Interviewer: Which surface does this binder cover? The target is a MarR family transcriptional regulator from Anaerococcus.

The target sequence: MQEDKSLYIFKLFSVIRKVQGLNNQSFKDMKANGIKTAIFLFLIYEKNITQSIIVERMAVAKQTINNVIMELCENGYIKRISDEDDKRIKILELTDKGKSYADDFLKPLNDYNENLYDRLGEKKIKQMIEDFSNLAEILCQINKEGENE

The starting minibinder, 67 residues long: MPPSSPTMEAYQEFLSEYLEEEGLTYFDLTYDIQAKAMRAFREAVGDSEDVAEVLAIAAIDFLFLDR

Structure prediction before any mutation:
Amino acid sequence: MQEDKSLYIFKLFSVIRKVQGLNNQSFKDMKANGIKTAIFLFLIYEKNITQSIIVERMAVAKQTINNVIMELCENGYIKRISDEDDKRIKILELTDKGKSYADDFLKPLNDYNENLYDRLGEKKIKQMIEDFSNLAEILCQINKEGENE
Amino acid sequence: MPPSSPTMEAYQEFLSEYLEEEGLTYFDLTYDIQAKAMRAFREAVGDSEDVAEVLAIAAIDFLFLDR
């Protein structure tokens, strides 16, 4: 009898779905405001962020993004800075007050991620990233071969 | 909201169809392609609080994909 290769693939994807489900539960429990969370992450991790870039990248309605940005400006959490090369361009930056607020706002997410990182370790995390990336490449190759038939 | 919400499921189905119509797979998905699909979804289904939340989550998921 042929070895049941399909069983191992079924098990693999079953584990993937369970991991996704557990991660979704954890995100829900943190009760993050998704729009404000995304805006803070853009401000922390991206350079030269403008209001227009946030609108384009998030694809959320312009008015919704504008309202959140206005709230953050009015509370003193972000400021607009003129670009040195084009004074019409206003770059958004967190103020010192805004950095403190964002740190507190993101603390549940950061604590969750840091705990997970510490339990898994950097080496294992890098290996998992590599293995899942390779899986994606293999799946892509299989799809392309099916198209040629 | 997690992928289990009705609006998130609708977005996931839309994204799959969007990629297929463009001759792309999930392997080709970049931040730019994701943002275009997200915009097309919002234009198709309209603006609501649920749609805005789904798109914000999708933006977070792909913030680091190209970096």

Designer: A mostly helical surface and its adjoining loops, which the binder meets mainly with its second and third helices. All structures and binding effects here are predictions from modelled interfaces, not measurements. Each trial alters the template, meaning the best design so far.

Interviewer: Is binding to the target diminished in the M38I variant?

Designer: Yes, it is predicted to be diminished. Binder M38, in helix 2, lies against target M58 and A59, while the variant cannot be placed reliably. Isoleucine is shorter and branches near the backbone, so it may lack the reach or flexibility needed here. The starting design remains the template.

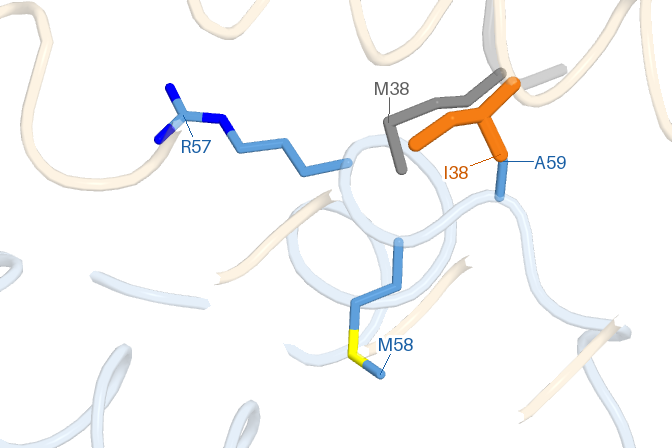
M38I near target R57, M58 and A59, with the old side chain gray, the new one orange and target residues blue. Each close-up shows one of several predicted models, with close polar atoms joined by dashes; the description keeps to bonds found in a majority of the models.

Interviewer: Tell me what F27E/Y31P/D47N/A59Q does to affinity for the target.

Designer: Lowers it, by prediction, so the template stays. Binder F27 normally rests against target A136, E137 and C140, binder Y31 against target R57, and binder A59 against target F42 and M58. Binder D47 only grazes target A61. The variant has no dependable pose. Proline may disturb helix 2 and glutamine may crowd a small space, but neither is tested alone.

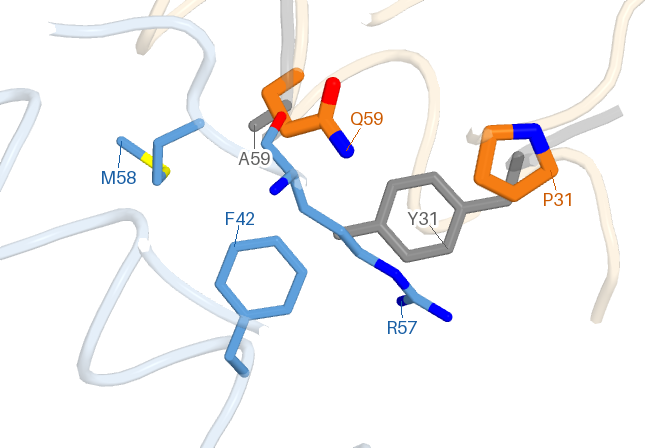
A59Q and Y31P with target F42, R57 and M58.

Interviewer: What is the expected affinity change for M38K/A59S?

Designer: An increase, and this becomes the template. Binder K38 still meets target A59 and adds a hydrogen bond to the backbone of target R57. Binder S59 touches target F42, where alanine also touched M58. Elsewhere, binder R42 gains a hydrogen bond to the backbone of target V60. Lysine offers methionine's flexibility with a polar tip, which plausibly helps, though the gain belongs to the pair.

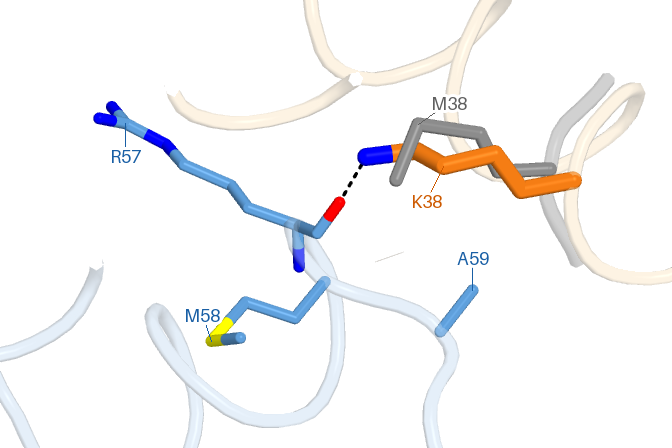
M38K beside target R57, M58 and A59.

Interviewer: I'm thinking about L55M for the binder. Worth it?

Designer: Not for binding; no change is expected. Binder L55, in helix 3, skims target M58, A59 and V60, and methionine settles against that valine. Either hydrophobic chain seems adequate, and the template keeps leucine.

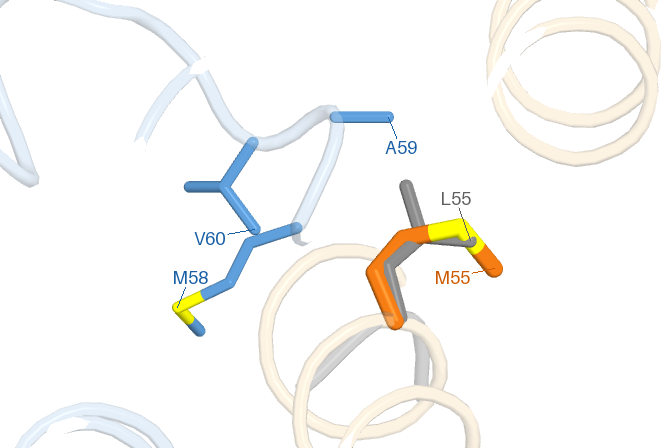
L55M beside target M58, A59 and V60.

Interviewer: What's the effect of L63F on binding?

Designer: Positive, by prediction, so it joins the template. Binder L63, in helix 3, contacts target L41, F42 and E46, and phenylalanine trades target L41 for Y45. A broad ring probably suits the target's two aromatics. The gain comes despite shifts nearby: binder F64 moves from target Y45 to L41, and binder S59 loses target F42.

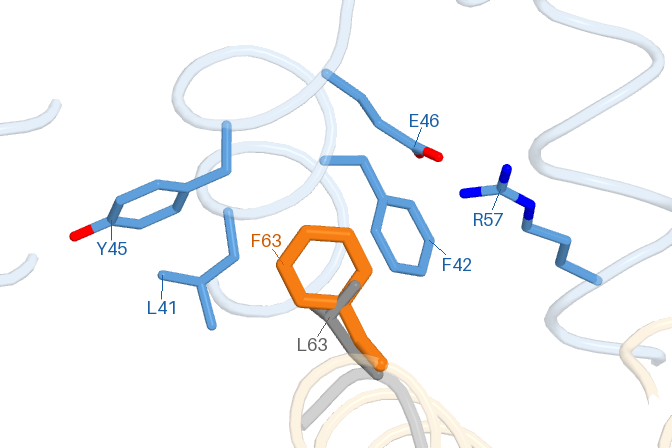
L63F among target L41, F42, Y45, E46 and R57.

Interviewer: Is binding diminished in the D28E/I57L variant?

Designer: No, predicted binding is about the same. Binder loop position 28 has no lasting contact with either acid. At binder position 57, isoleucine touches target F27, whereas leucine touches target K31. That looks like an even trade, and neither replacement is kept.

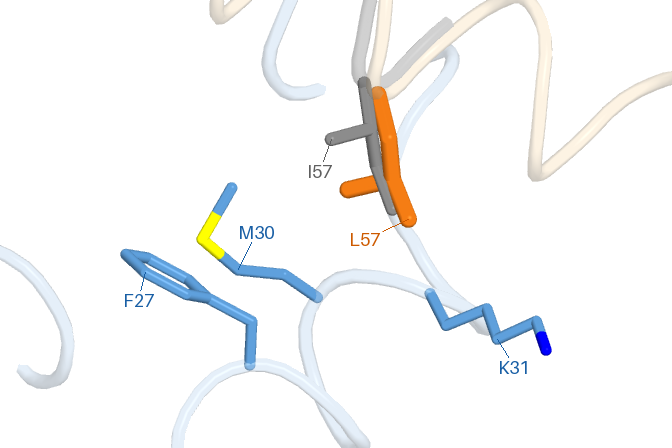
I57L with target F27, M30 and K31.

Interviewer: Tell me what F64V does to affinity.

Designer: Leaves it essentially unchanged in the predictions. Binder F64 leans on target L41, while valine finds no steady partner. Binder E53 picks up target N33, and binder K38 loses a contact with target M58. The ring appears dispensable in this setting, although the template retains it.

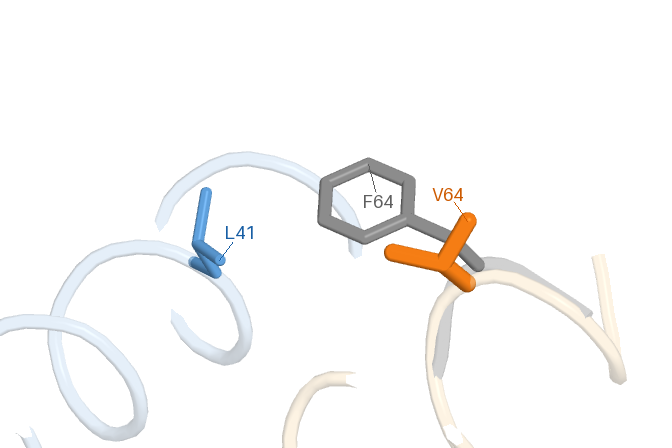
F64V beside target L41.

Interviewer: What affinity change is expected for M8L/E20K?

Designer: None to speak of. Both positions lie in binder helix 1 and make no consistent target contact before or after, which probably explains it. Some contacts shift elsewhere, and the template stays.

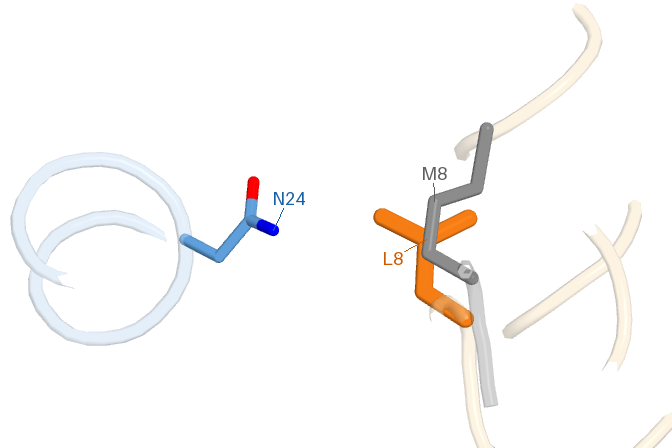
M8L with target N24.

Interviewer: How does F27S/A56G/S59R/F64L affect binding?

Designer: Negatively, with a large predicted loss. In the template, binder F27 covers target A136, E137 and C140, binder A56 sits against target G34 and I35, and binder S59 and F64 meet target M58 and L41 respectively. The variant has no trustworthy placement and is dropped. Glycine may loosen helix 3 and arginine may be too bulky, but the causes cannot be separated.

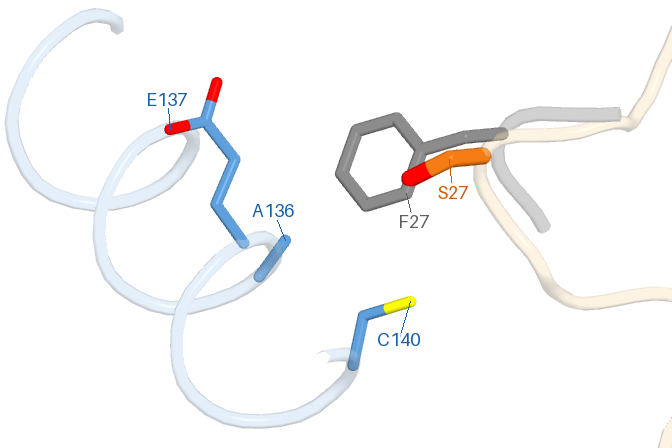
F27S near target A136, E137 and C140, with the variant laid onto the earlier design's pose.

Interviewer: Would Y31W/R42F/L55V/F64Y be worth making?

Designer: Probably not; binding is predicted to fall steeply, so the template stands. Binder R42 hydrogen-bonds to the backbone of target A59 and V60, which a phenylalanine side chain cannot do. Binder Y31, L55 and F64 touch target R57, V60 and L41 respectively. Losing the arginine is a reasonable suspect, but the variant's pose is too uncertain to show what goes astray.

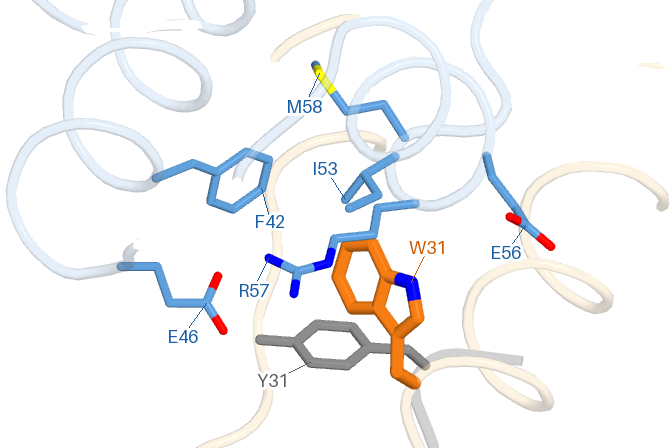
Y31W near target E56, R57 and M58, with the variant laid onto the earlier design's pose.

Interviewer: Is binding diminished with R39E/A56G/F63M/R67H?

Designer: Yes, greatly, according to the prediction, and none is kept. Binder M63 touches target L41, F42 and E46 but misses Y45, much as leucine does. Binder G56 only brushes target G34 and I35, where alanine sits snugly. Binder positions 39 and 67 make only glancing contacts either way, and binder R42 loses its hydrogen bond to target V60. Poorer packing along helix 3 may contribute.

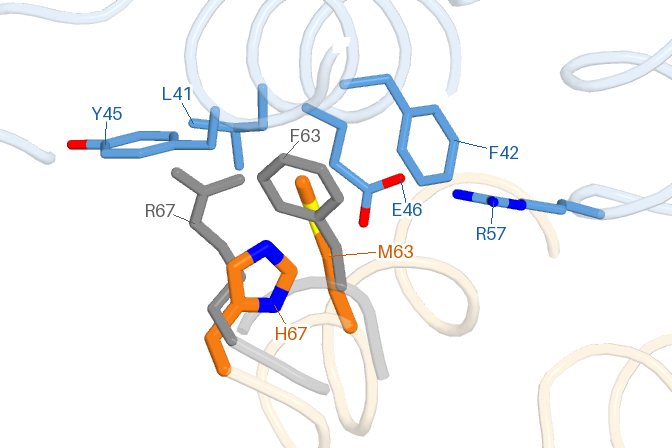
F63M and R67H with target L41, F42, Y45 and E46.

Interviewer: Tell me what F27E/Y31E/L55M/S59F does to affinity.

Designer: Lowers it sharply, by prediction, and the template is unchanged. The original binder residues meet the target's C140 patch, R57, V60 and M58 respectively, and no convincing pose emerges for the variant. L55M is neutral alone in an earlier template, so suspicion falls on the others. A ring at binder position 59 could overfill the space that serine occupies.

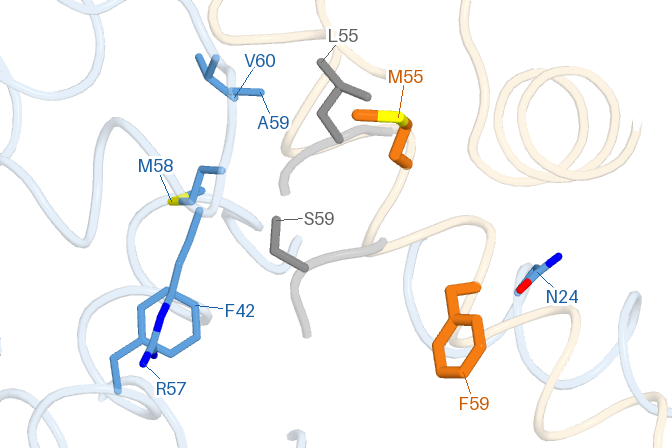
S59F and L55M near target F42, M58 and V60, with the variant laid onto the earlier design's pose.

Interviewer: What is the expected affinity change for S5E/F27N/Y31E/A35I?

Designer: An increase, and all four enter the template. Binder N27 covers less than phenylalanine does, but stays against target C140 and hydrogen-bonds to its backbone. Binder E31 forms a salt bridge with target R57, where tyrosine simply rested. Binder I35 presses against target E56 and R57, which alanine hardly reaches. Binder position 5 has no steady contact either way.

Better polar pairing and a filled gap may both help, though no replacement is isolated. Y31E also appears in the preceding trial, so a losing combination need not condemn each member.

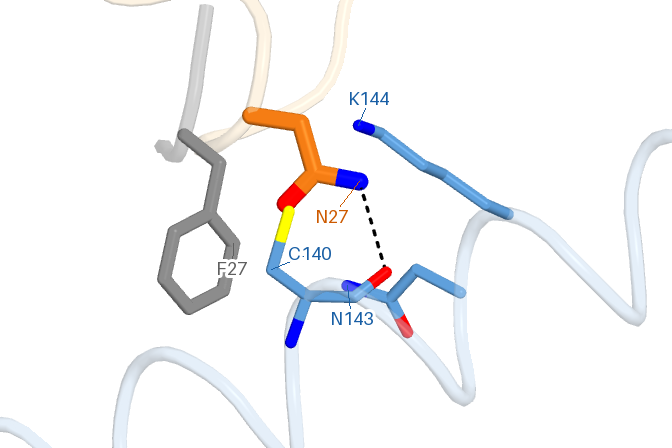
F27N near target C140, N143 and K144, with the old binder laid onto the new pose.

Interviewer: And the effect of N27E/E31F on binding?

Designer: Negative, as computed, so the template holds. Binder E27 still touches target C140 and gains a salt bridge with target K144, but gives up the backbone hydrogen bond. Binder F31 lies against target R57 without pairing with its charge, and binder F63 loses contact with that arginine. The new salt bridge apparently fails to repay those losses.

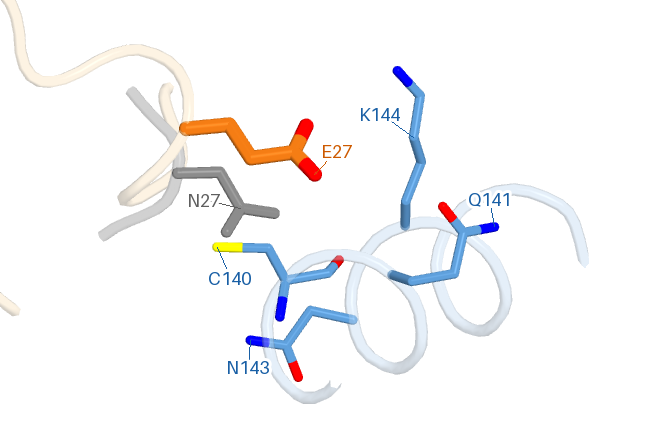
N27E with target C140, Q141, N143 and K144.

Interviewer: What about E20K by itself? Worth it?

Designer: Not for binding; no change is expected. Neither side chain at this helix 1 position engages the target steadily, so the charge reversal presumably has little to act on. The template keeps E20.

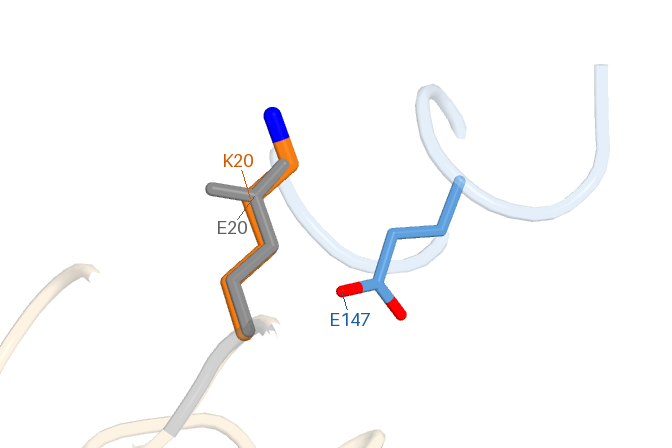
E20K with target E147, the old binder laid onto the new pose.

Interviewer: Is binding diminished in the N27K/R42V/E53Y/R67M variant?

Designer: Yes, the predicted loss is large, and the variant is set aside. Each original residue hydrogen-bonds to target backbone: binder N27 to C140, binder R42 to A59 and V60, binder E53 to G34, and binder R67 to Y45. All those bonds disappear. Binder K27 has no stable partner, binder V42 and M67 only graze the surface, and binder Y53 lies against target M30 and K31 instead. This suggests the bonds matter collectively.

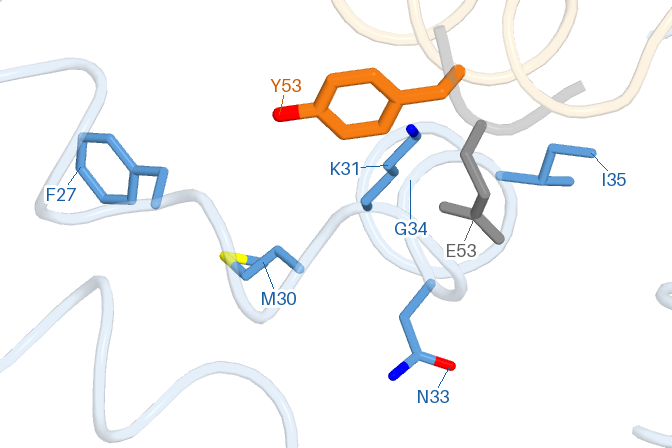
E53Y with target M30, K31, N33 and G34.

Interviewer: Which design comes out best overall?

Designer: The one carrying M38K/A59S, L63F and S5E/F27N/Y31E/A35I. It is predicted to bind far better than the start, with a confidently modelled interface.

Its sequence: MPPSEPTMEAYQEFLSEYLEEEGLTYNDLTEDIQIKAKRAFREAVGDSEDVAEVLAIASIDFFFLDR

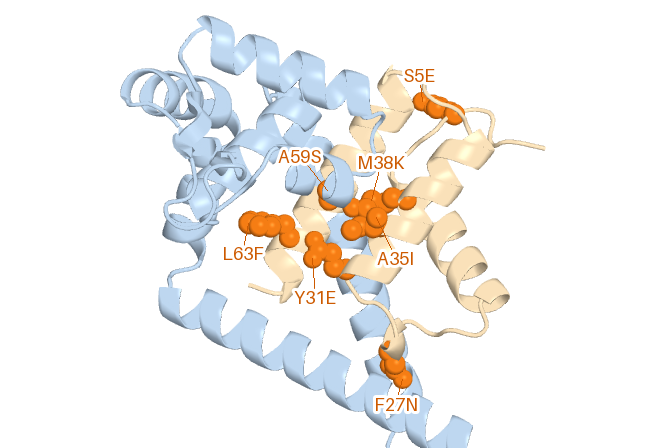
The whole final complex, with the target pale blue, the binder pale orange and side chains that differ from the start as orange spheres.

Interviewer: So what does this target want from a binder?

Designer: Along binder helix 3, the predictions favor close, largely hydrophobic packing: A56 against target G34 and I35, I60 against target T37, A38 and L41, and an aromatic ring at 63 beside target F42 and Y45. That ring is the only gain traced to a single replacement. Binder position 59 seems best kept small, while 55, 57 and 64 tolerate some hydrophobic alternatives.

On binder helix 2, they favor a long, flexible lysine at 38, an acid at 31 facing target R57, and isoleucine at 35 against target E56 and R57. They also favor hydrogen bonds to target backbone from binder N27, R42, E53 and R67.

They argue against isoleucine at binder position 38 and, on the weaker evidence of combined replacements, against proline or glycine in the contact helices, bulk at binder position 59, and giving up those backbone hydrogen bonds.